The target was a Rieske (2Fe-2S) protein from Planctomycetota.

Target sequence: MAAVNLIEATAVPTGQAAEVVANGRIFAVFNVDGQFRVIDGICPHAGGPLGKGMLRGNIVTCPWHGWQFNVESGHHCLNQRLCQKTYDSRVENNQVVIDLE

Starting minibinder sequence: GFSYYESIEIMNELVKSIKSMKDKVKYRLIMDRLMDGKITEDEAIEELYKLRPEFRKVSKKDLREILKNMKKMYNDFMENGFNQ

Predicted complex (target, then binder):
């Protein structure tokens, strides 16, 4: 397990999303009222970019085809069986950090 | 022709065949350049064909239409207030 710095916390203002490519993966990073949420950034629907999506509260809308996910739980809003992997995050030295295997 | 729904579903099936995360990332980077207008549909098709032989199950003509539909949907989404 290794700590990975994804993005500067100040680069993702509240209510905003960012896409991060790191360690051979794409992550989506969201700032929900000062709480950073991190999920797998590749939408299961044709691979769309969740980190480039529109964030309203805890709900991100993918810009390719409008699928919506809760960024805290990772679940698709209409089909709870579809779930993006979530990553516990923390802020250290102005970095949003996760632990990867 | 393909409807927007059919286009998305065909692409989704092709993308499901990509098993490695490394290749899924490569797929996304090709598609990002297409969506940003940095490459044409035909250029994207050639890169997709090289990435995964499975994409050749769809003819160049058909894949061109699919990609045009996806780009149109993306542009429509971005224009309708994505950045508001």
């Amino acid at each position: 397990m290794a700590a990975v710095n994804l993005i500067e916390a100040t680069a993702v203002p509240t209510g905003q999303a960012a896409e991060v490519v790191a360690n051979g993966r794409i992550f989506a990073v969201f700032n929900v009222d000062g709480q950073f949420r991190v999920i797998d950034g590749i939408c299961p629907h044709a691979g769309g970019p969740l980190g480039k999506g529109m964030l309203r509260g805890n709900i991100v809308t993918c810009p390719w085809h409008g699928w919506q996910f809760n960024v805290e739980s990772g679940h698709h809003c209409l089909n709870q069986r579809l779930c993006q992997k979530t990553y516990d995050s923390r802020v250290e030295n102005n970095q949003v950090v996760i632990d990867l295997e | 022709g393909f409807s927007y729904y059919e286009s998305i579903e065909i692409m989704n099936e092709l993308v499901k065949s990509i098993k490695s995360m490394k290749d899924k990332v490569k797929y996304r980077l090709i598609m990002d350049r297409l969506m940003d207008g940095k490459i044409t549909e035909d250029e994207a098709i050639e890169e997709l064909y090289k990435l995964r032989p499975e994409f050749r199950k769809v003819s160049k003509k058909d894949l061109r239409e699919i990609l045009k539909n996806m780009k149109k949907m993306y542009n429509d989404f971005m224009e309708n207030g994505f950045n508001q």

All structures and effects described here come from a structural model, and are plausible predictions that no experiment has verified.

## Round 1: V25P and M70A

With V25P and M70A, predicted binding was far weaker, and the starting design remained the parent. The binder's Val25, in helix 2, had packed against the target's Arg25 and Ile26, while its Met70, in helix 5, had lain against the target's Trp64. The variant could not be placed on the target with confidence. Proline can disturb a helix and alanine lacks methionine's reach, so either substitution could have been responsible.

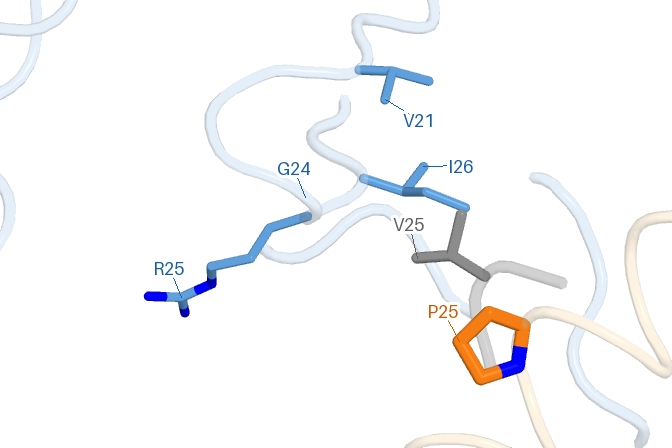
V25P near the target's Arg25 and Ile26, with the old side chain in gray, the new one in orange and target residues in blue. Each close-up shows one of several predicted models, with close polar atoms joined by dashes; the discussion ignores those that don't recur across predictions.

## Round 2: M21V and Y74Q

Pairing M21V with Y74Q made predicted binding much weaker, and neither was kept. In helix 2, valine preserved the packing of the binder's Met21 against the target's Arg25. In helix 5, Tyr74 had covered the target's Pro63 and Trp64, whereas glutamine packed against Trp64 and hydrogen-bonded to it but left Pro63. The new hydrogen bond was not enough to rescue the pair, although the loss could not be assigned to either position.

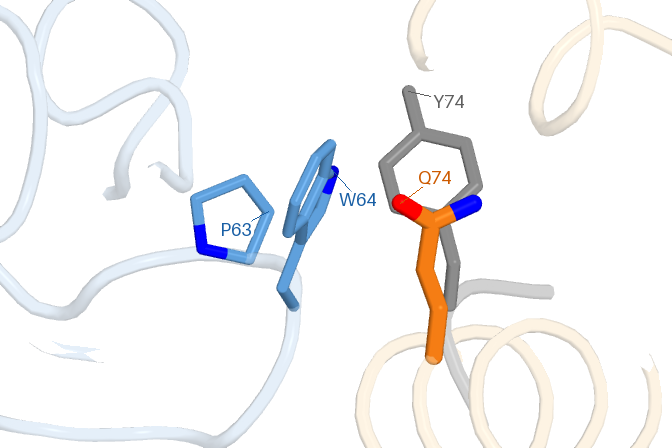
Y74Q beside the target's Pro63 and Trp64.

## Round 3: V15F

The single substitution V15F gave stronger predicted binding and was carried forward. From helix 1 of the binder, Val15 had reached only the target's Ala46. Phenylalanine kept that contact and spread onto Ile42, Pro44 and Gly47 in the same loop. The broad ring probably buried nonpolar surface that valine was too short to cover, outweighing the lost contact between the binder's Met11 and the target's Ala46.

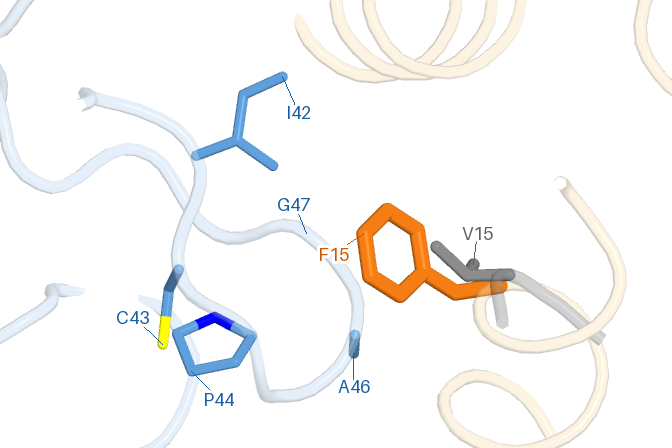
V15F beside the target's Ile42, Pro44, Ala46 and Gly47.

## Round 4: V25I, L29F, D36F and F77Y

Predicted binding was far weaker with V25I, L29F, D36F and F77Y together, and the parent was retained. The binder's Ile25 added the target's Gly24 to the contacts valine had made, and Tyr77 in helix 5 added Thr61 to phenylalanine's contact with Pro63. The new phenylalanines in helix 2 found little to bury: Phe29 lost leucine's faint contact with the target's Val21, and Phe36 only grazed Lys52, as aspartate had. These modest changes did not explain so large a decline.

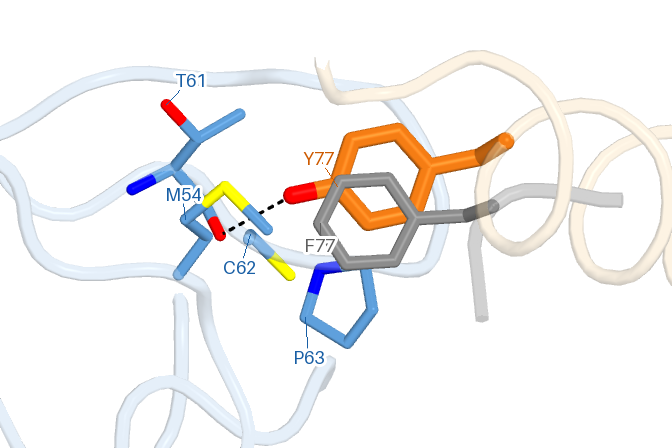
F77Y near the target's Thr61 and Pro63.

## Round 5: F77R

On its own, F77R weakened predicted binding and was discarded. The binder's Phe77 had packed on the target's Pro63. Arginine did so too, while also hydrogen-bonding to the Pro63 backbone and reaching His65; elsewhere, the binder's Asn12 stopped packing on the target's Ala46. The cost of partly burying a flexible, charged side chain against nonpolar surface may have exceeded the value of the added contacts.

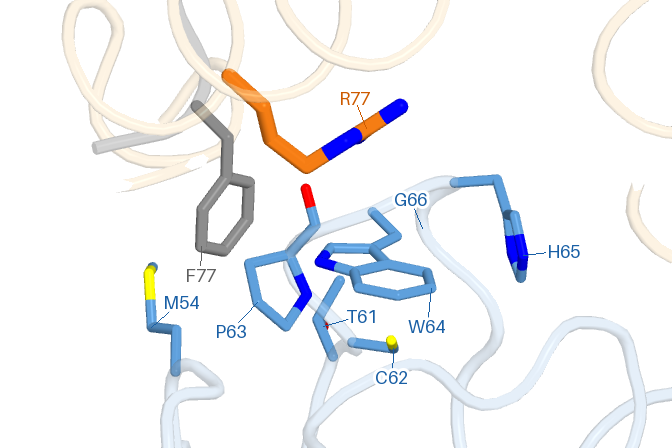
F77R near the target's Pro63, Trp64 and His65.

## Round 6: F77I

F77I left predicted binding about the same, so the parent kept Phe77. Isoleucine packed on the target's Pro63 just as phenylalanine had, and the binder's Tyr4 gained a hydrogen bond to the backbone of the target's Trp64. Read alongside the arginine variant, this suggested that nonpolar packing mattered at position 77 but did not require an aromatic ring.

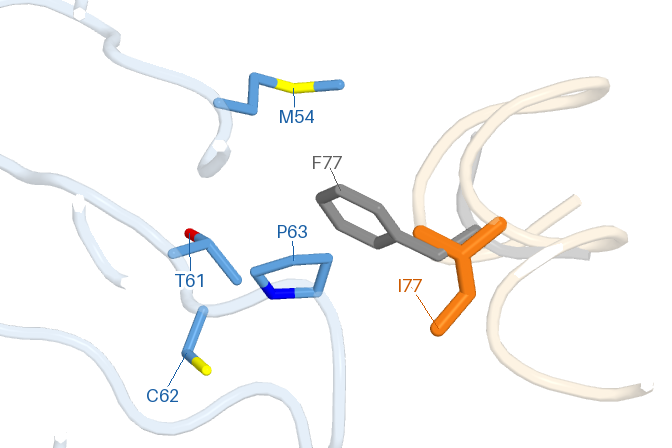
F77I near the target's Thr61 and Pro63.

## Round 7: I8M, M21Q, D32N and P53K

The combination of I8M, M21Q, D32N and P53K strengthened predicted binding and became the new parent. In helix 1, the binder's Met8 kept isoleucine's contacts with the target's His45 and His65 and extended to Trp64, which the binder's Arg28 no longer touched. In helix 2, Asp32 had formed a salt bridge with the target's Lys52 but had also sat close to the like-charged Glu19. Asparagine gave up the salt bridge and replaced the likely repulsion with a hydrogen bond to Glu19.

The binder's Gln21 packed on the target's Arg25 as methionine had, and position 53, in helix 4, made no lasting contact with either side chain. Longer reach at position 8 and charge relief at position 32 were both plausible contributors, but neither was tested alone.

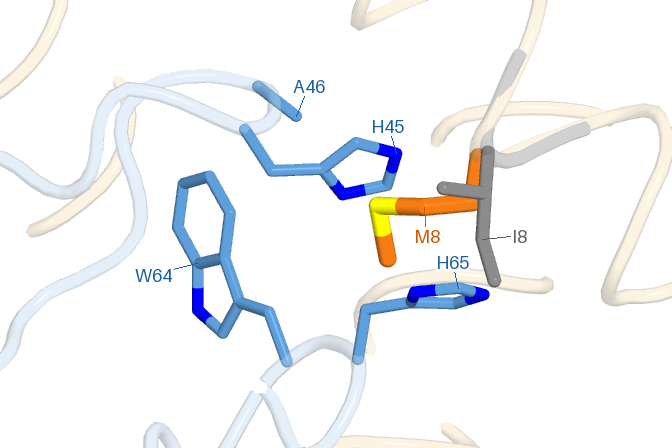
I8M beside the target's His45, Trp64 and His65.

## Round 8: R28H and Y74R

Predicted binding was essentially unchanged by R28H with Y74R, and the pair was not adopted. The binder's Arg28, in helix 2, had formed a salt bridge with the target's Glu19 and packed on Ile26, Ile42, Gly47 and Pro49. Histidine preserved much of this packing and hydrogen-bonded to Glu19 and the Gly47 backbone. The binder's Arg74 kept tyrosine's contact with the target's Trp64 but lost Pro63, showing that such a loss could be tolerated in this combination. A new salt bridge from the binder's Asp36 to the target's Lys52 may have offered some compensation.

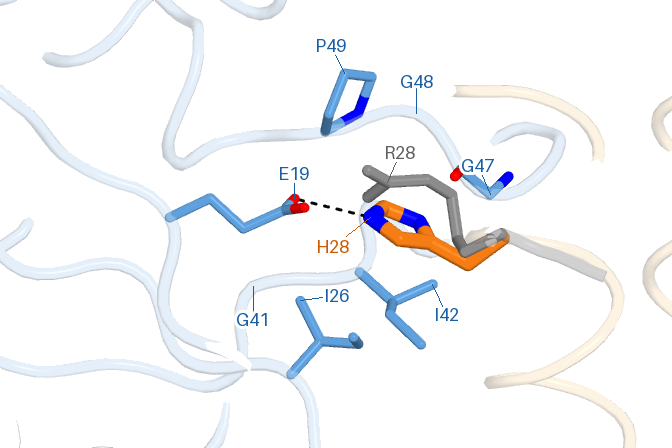
R28H among the target's Glu19, Ile26, Ile42, Gly47 and Pro49.

## Round 9: M73Q and F82E

M73Q and F82E, both in helix 5, made no appreciable difference to predicted binding, and the parent stood. The binder's Met73 had only brushed the target's Pro63 and Trp64, whereas glutamine hydrogen-bonded to the Trp64 backbone. Glu82 came marginally into contact with the target's Met54 and Arg56, where phenylalanine had made no steady contact. Any gain may have been offset in helix 1, where Met8 lost the target's Trp64 and Asn12 lost both its packing and its hydrogen bond at Ala46.

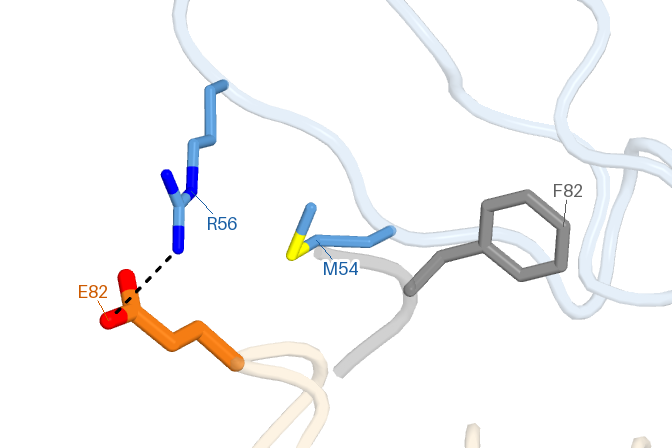
F82E near the target's Met54 and Arg56, with the old binder laid onto the new pose.

## Round 10: R28T

When R28T was introduced alone, predicted binding became far weaker, and Arg28 was retained. Threonine packed on the target's Ile26 and hydrogen-bonded to the Gly47 backbone, but lost arginine's salt bridge to Glu19 and its packing on Ile42, Gly47 and Pro49. The binder's Met8 and Asn12 also lost their hold on the target's Trp64 and Ala46, respectively, though Asn12 gained a hydrogen bond to His45. Unlike histidine, threonine seemed too short to fill this site and engage Glu19.

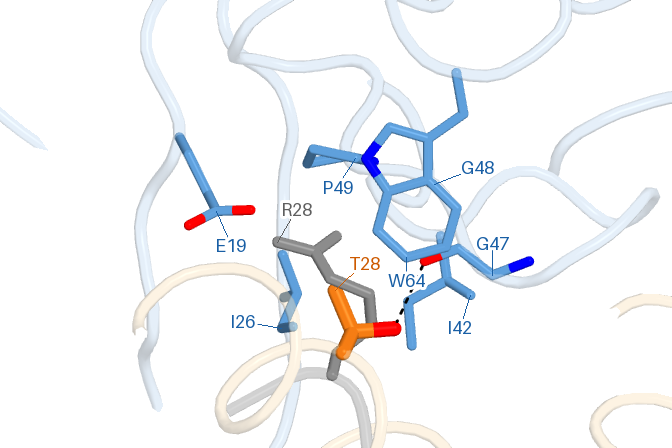
R28T near the target's Glu19, Ile26, Ile42, Gly47 and Pro49.

## Round 11: M35D

Weaker predicted binding followed from M35D, which was rejected. The binder's Met35, in helix 2, had packed against the target's Trp64, but aspartate made only glancing contact. Other contacts shifted, with the binder's Arg28 moving from the target's Gly47 onto Trp64. A short, charged side chain that favors water was probably a poor replacement for methionine against the large indole ring.

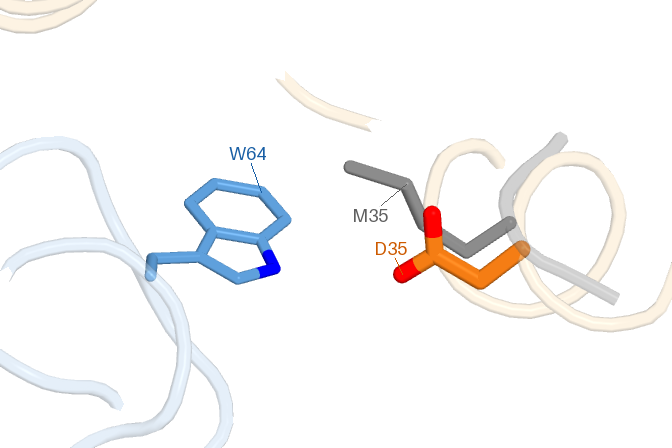
M35D beside the target's Trp64.

## Round 12: D36S and F77G

Together, D36S and F77G greatly weakened predicted binding, leaving the parent in place. The binder's Asp36 had been only loosely in touch with the target's Lys52, while Phe77 had packed on Met54 and Pro63. Neither replacement held a contact. Glycine was the likelier cause, since it removed a nonpolar side chain and tends to destabilize helices, but the pairing left this unproven.

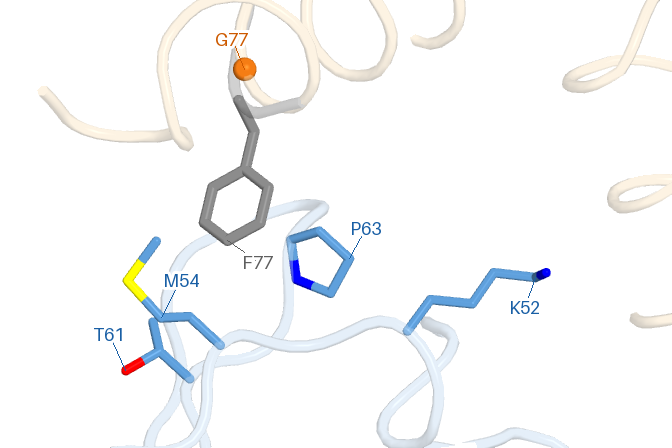
F77G near the target's Met54 and Pro63.

## Round 13: R28D and M35W

Predicted binding was much weaker with R28D and M35W, and both were dropped. No reliable arrangement of the complex emerged to replace the parent's, in which the binder's Arg28 had paired with the target's Glu19 and its Met35 had rested on Trp64. Aspartate would be short, like threonine, and would also bring negative charge toward Glu19. Tryptophan might additionally have crowded the target's Trp64, though the two effects could not be separated.

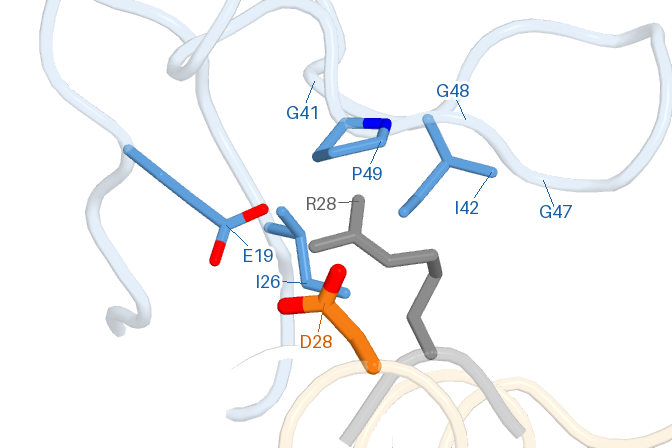
R28D near the target's Glu19, Ile26 and Pro49.

## Round 14: F77L and M78W

The neighboring substitutions F77L and M78W gave weaker predicted binding and were not carried forward. The binder's Leu77 lost phenylalanine's contact with the target's Met54 and merely skimmed Pro63 and Trp64. Trp78 packed on the target's Pro63, whereas methionine had only grazed Lys52. Because isoleucine had kept its packing and been tolerated at position 77, fit may have mattered as well as hydrophobicity, or the bulky tryptophan may have displaced its neighbor.

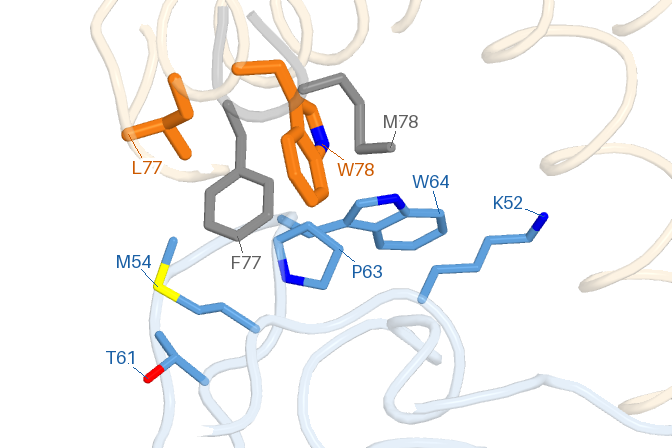
F77L and M78W near the target's Lys52, Met54, Pro63 and Trp64.

## Round 15: Q21M and M78R

With Q21M and M78R, predicted binding stayed roughly level, and the parent was unchanged. The binder's restored Met21 packed on the target's Arg25 as glutamine had, while Arg78 lost methionine's slight contact with the target's Lys52. Little changed at the interface, which suggested that M21Q had not been the main source of the gain in round 7.

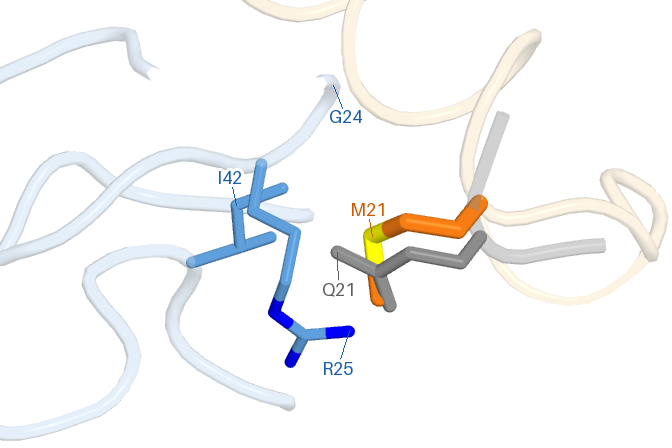
Q21M beside the target's Gly24 and Arg25.

## Round 16: Y5E and G81Y

Y5E with G81Y produced stronger predicted binding, and both were kept. In helix 1, the binder's Glu5 only grazed the target's His65, as tyrosine had. In helix 5, Tyr81 packed on the target's Met54, where glycine had offered no contact. The binder's Met78 also settled onto the target's Lys52 and Pro63, and its Arg28 gained a hydrogen bond to the Gly41 backbone. The contacts pointed to G81Y, whose ring suits a methionine surface, but a contribution from Y5E could not be excluded.

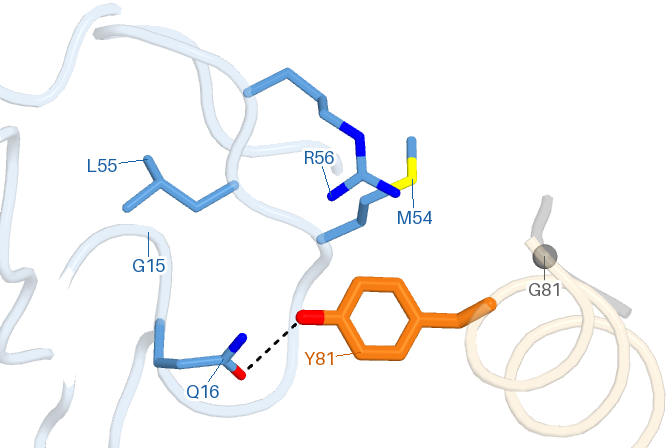
G81Y near the target's Met54, Leu55 and Arg56.

## The resulting design

The best design carried Y5E, I8M, V15F, M21Q, D32N, P53K and G81Y. Its interface was modelled with confidence, and its predicted binding was far stronger than that of the starting design.

Final sequence: GFSYEESMEIMNELFKSIKSQKDKVKYRLIMNRLMDGKITEDEAIEELYKLRKEFRKVSKKDLREILKNMKKMYNDFMENYFNQ

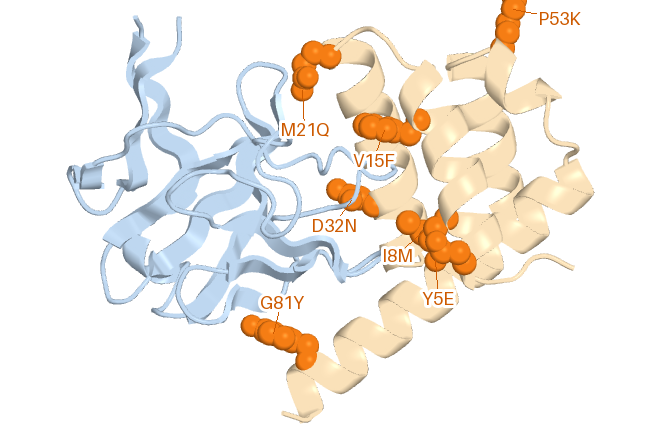
The final complex, with the target in pale blue, the binder in pale orange and side chains that differ from the start as orange spheres.

## What the predictions favored

The predictions favored nonpolar cover over the target's loops. The target's Trp64 was surrounded by the binder's Met8, Tyr27, Met31, Met35, Met70 and Tyr74, and aspartate at position 35 was unfavorable. On the target's Ile42 to Gly47 loop, a broad ring at binder position 15 gave the only gain traced to a single substitution, while the binder's Asn12 and Tyr27 hydrogen-bonded to the Ala46 backbone. Near the target's Pro63 and Met54, position 77 suited a nonpolar side chain that stayed packed, either phenylalanine or isoleucine, and tyrosine at position 81 extended the covered surface.

The main polar anchor was the target's Glu19. Binder position 28 called for a side chain large enough to pack on the target's Ile26, Ile42 and Pro49 while bonding to Glu19, as arginine did and histidine appeared to do. A neutral hydrogen-bonding residue at position 32 plausibly complemented it. The predictions argued against short side chains at position 28, charged ones at positions 35 and 77 and, less directly, acidic residues facing Glu19 and proline or glycine at helical contact positions.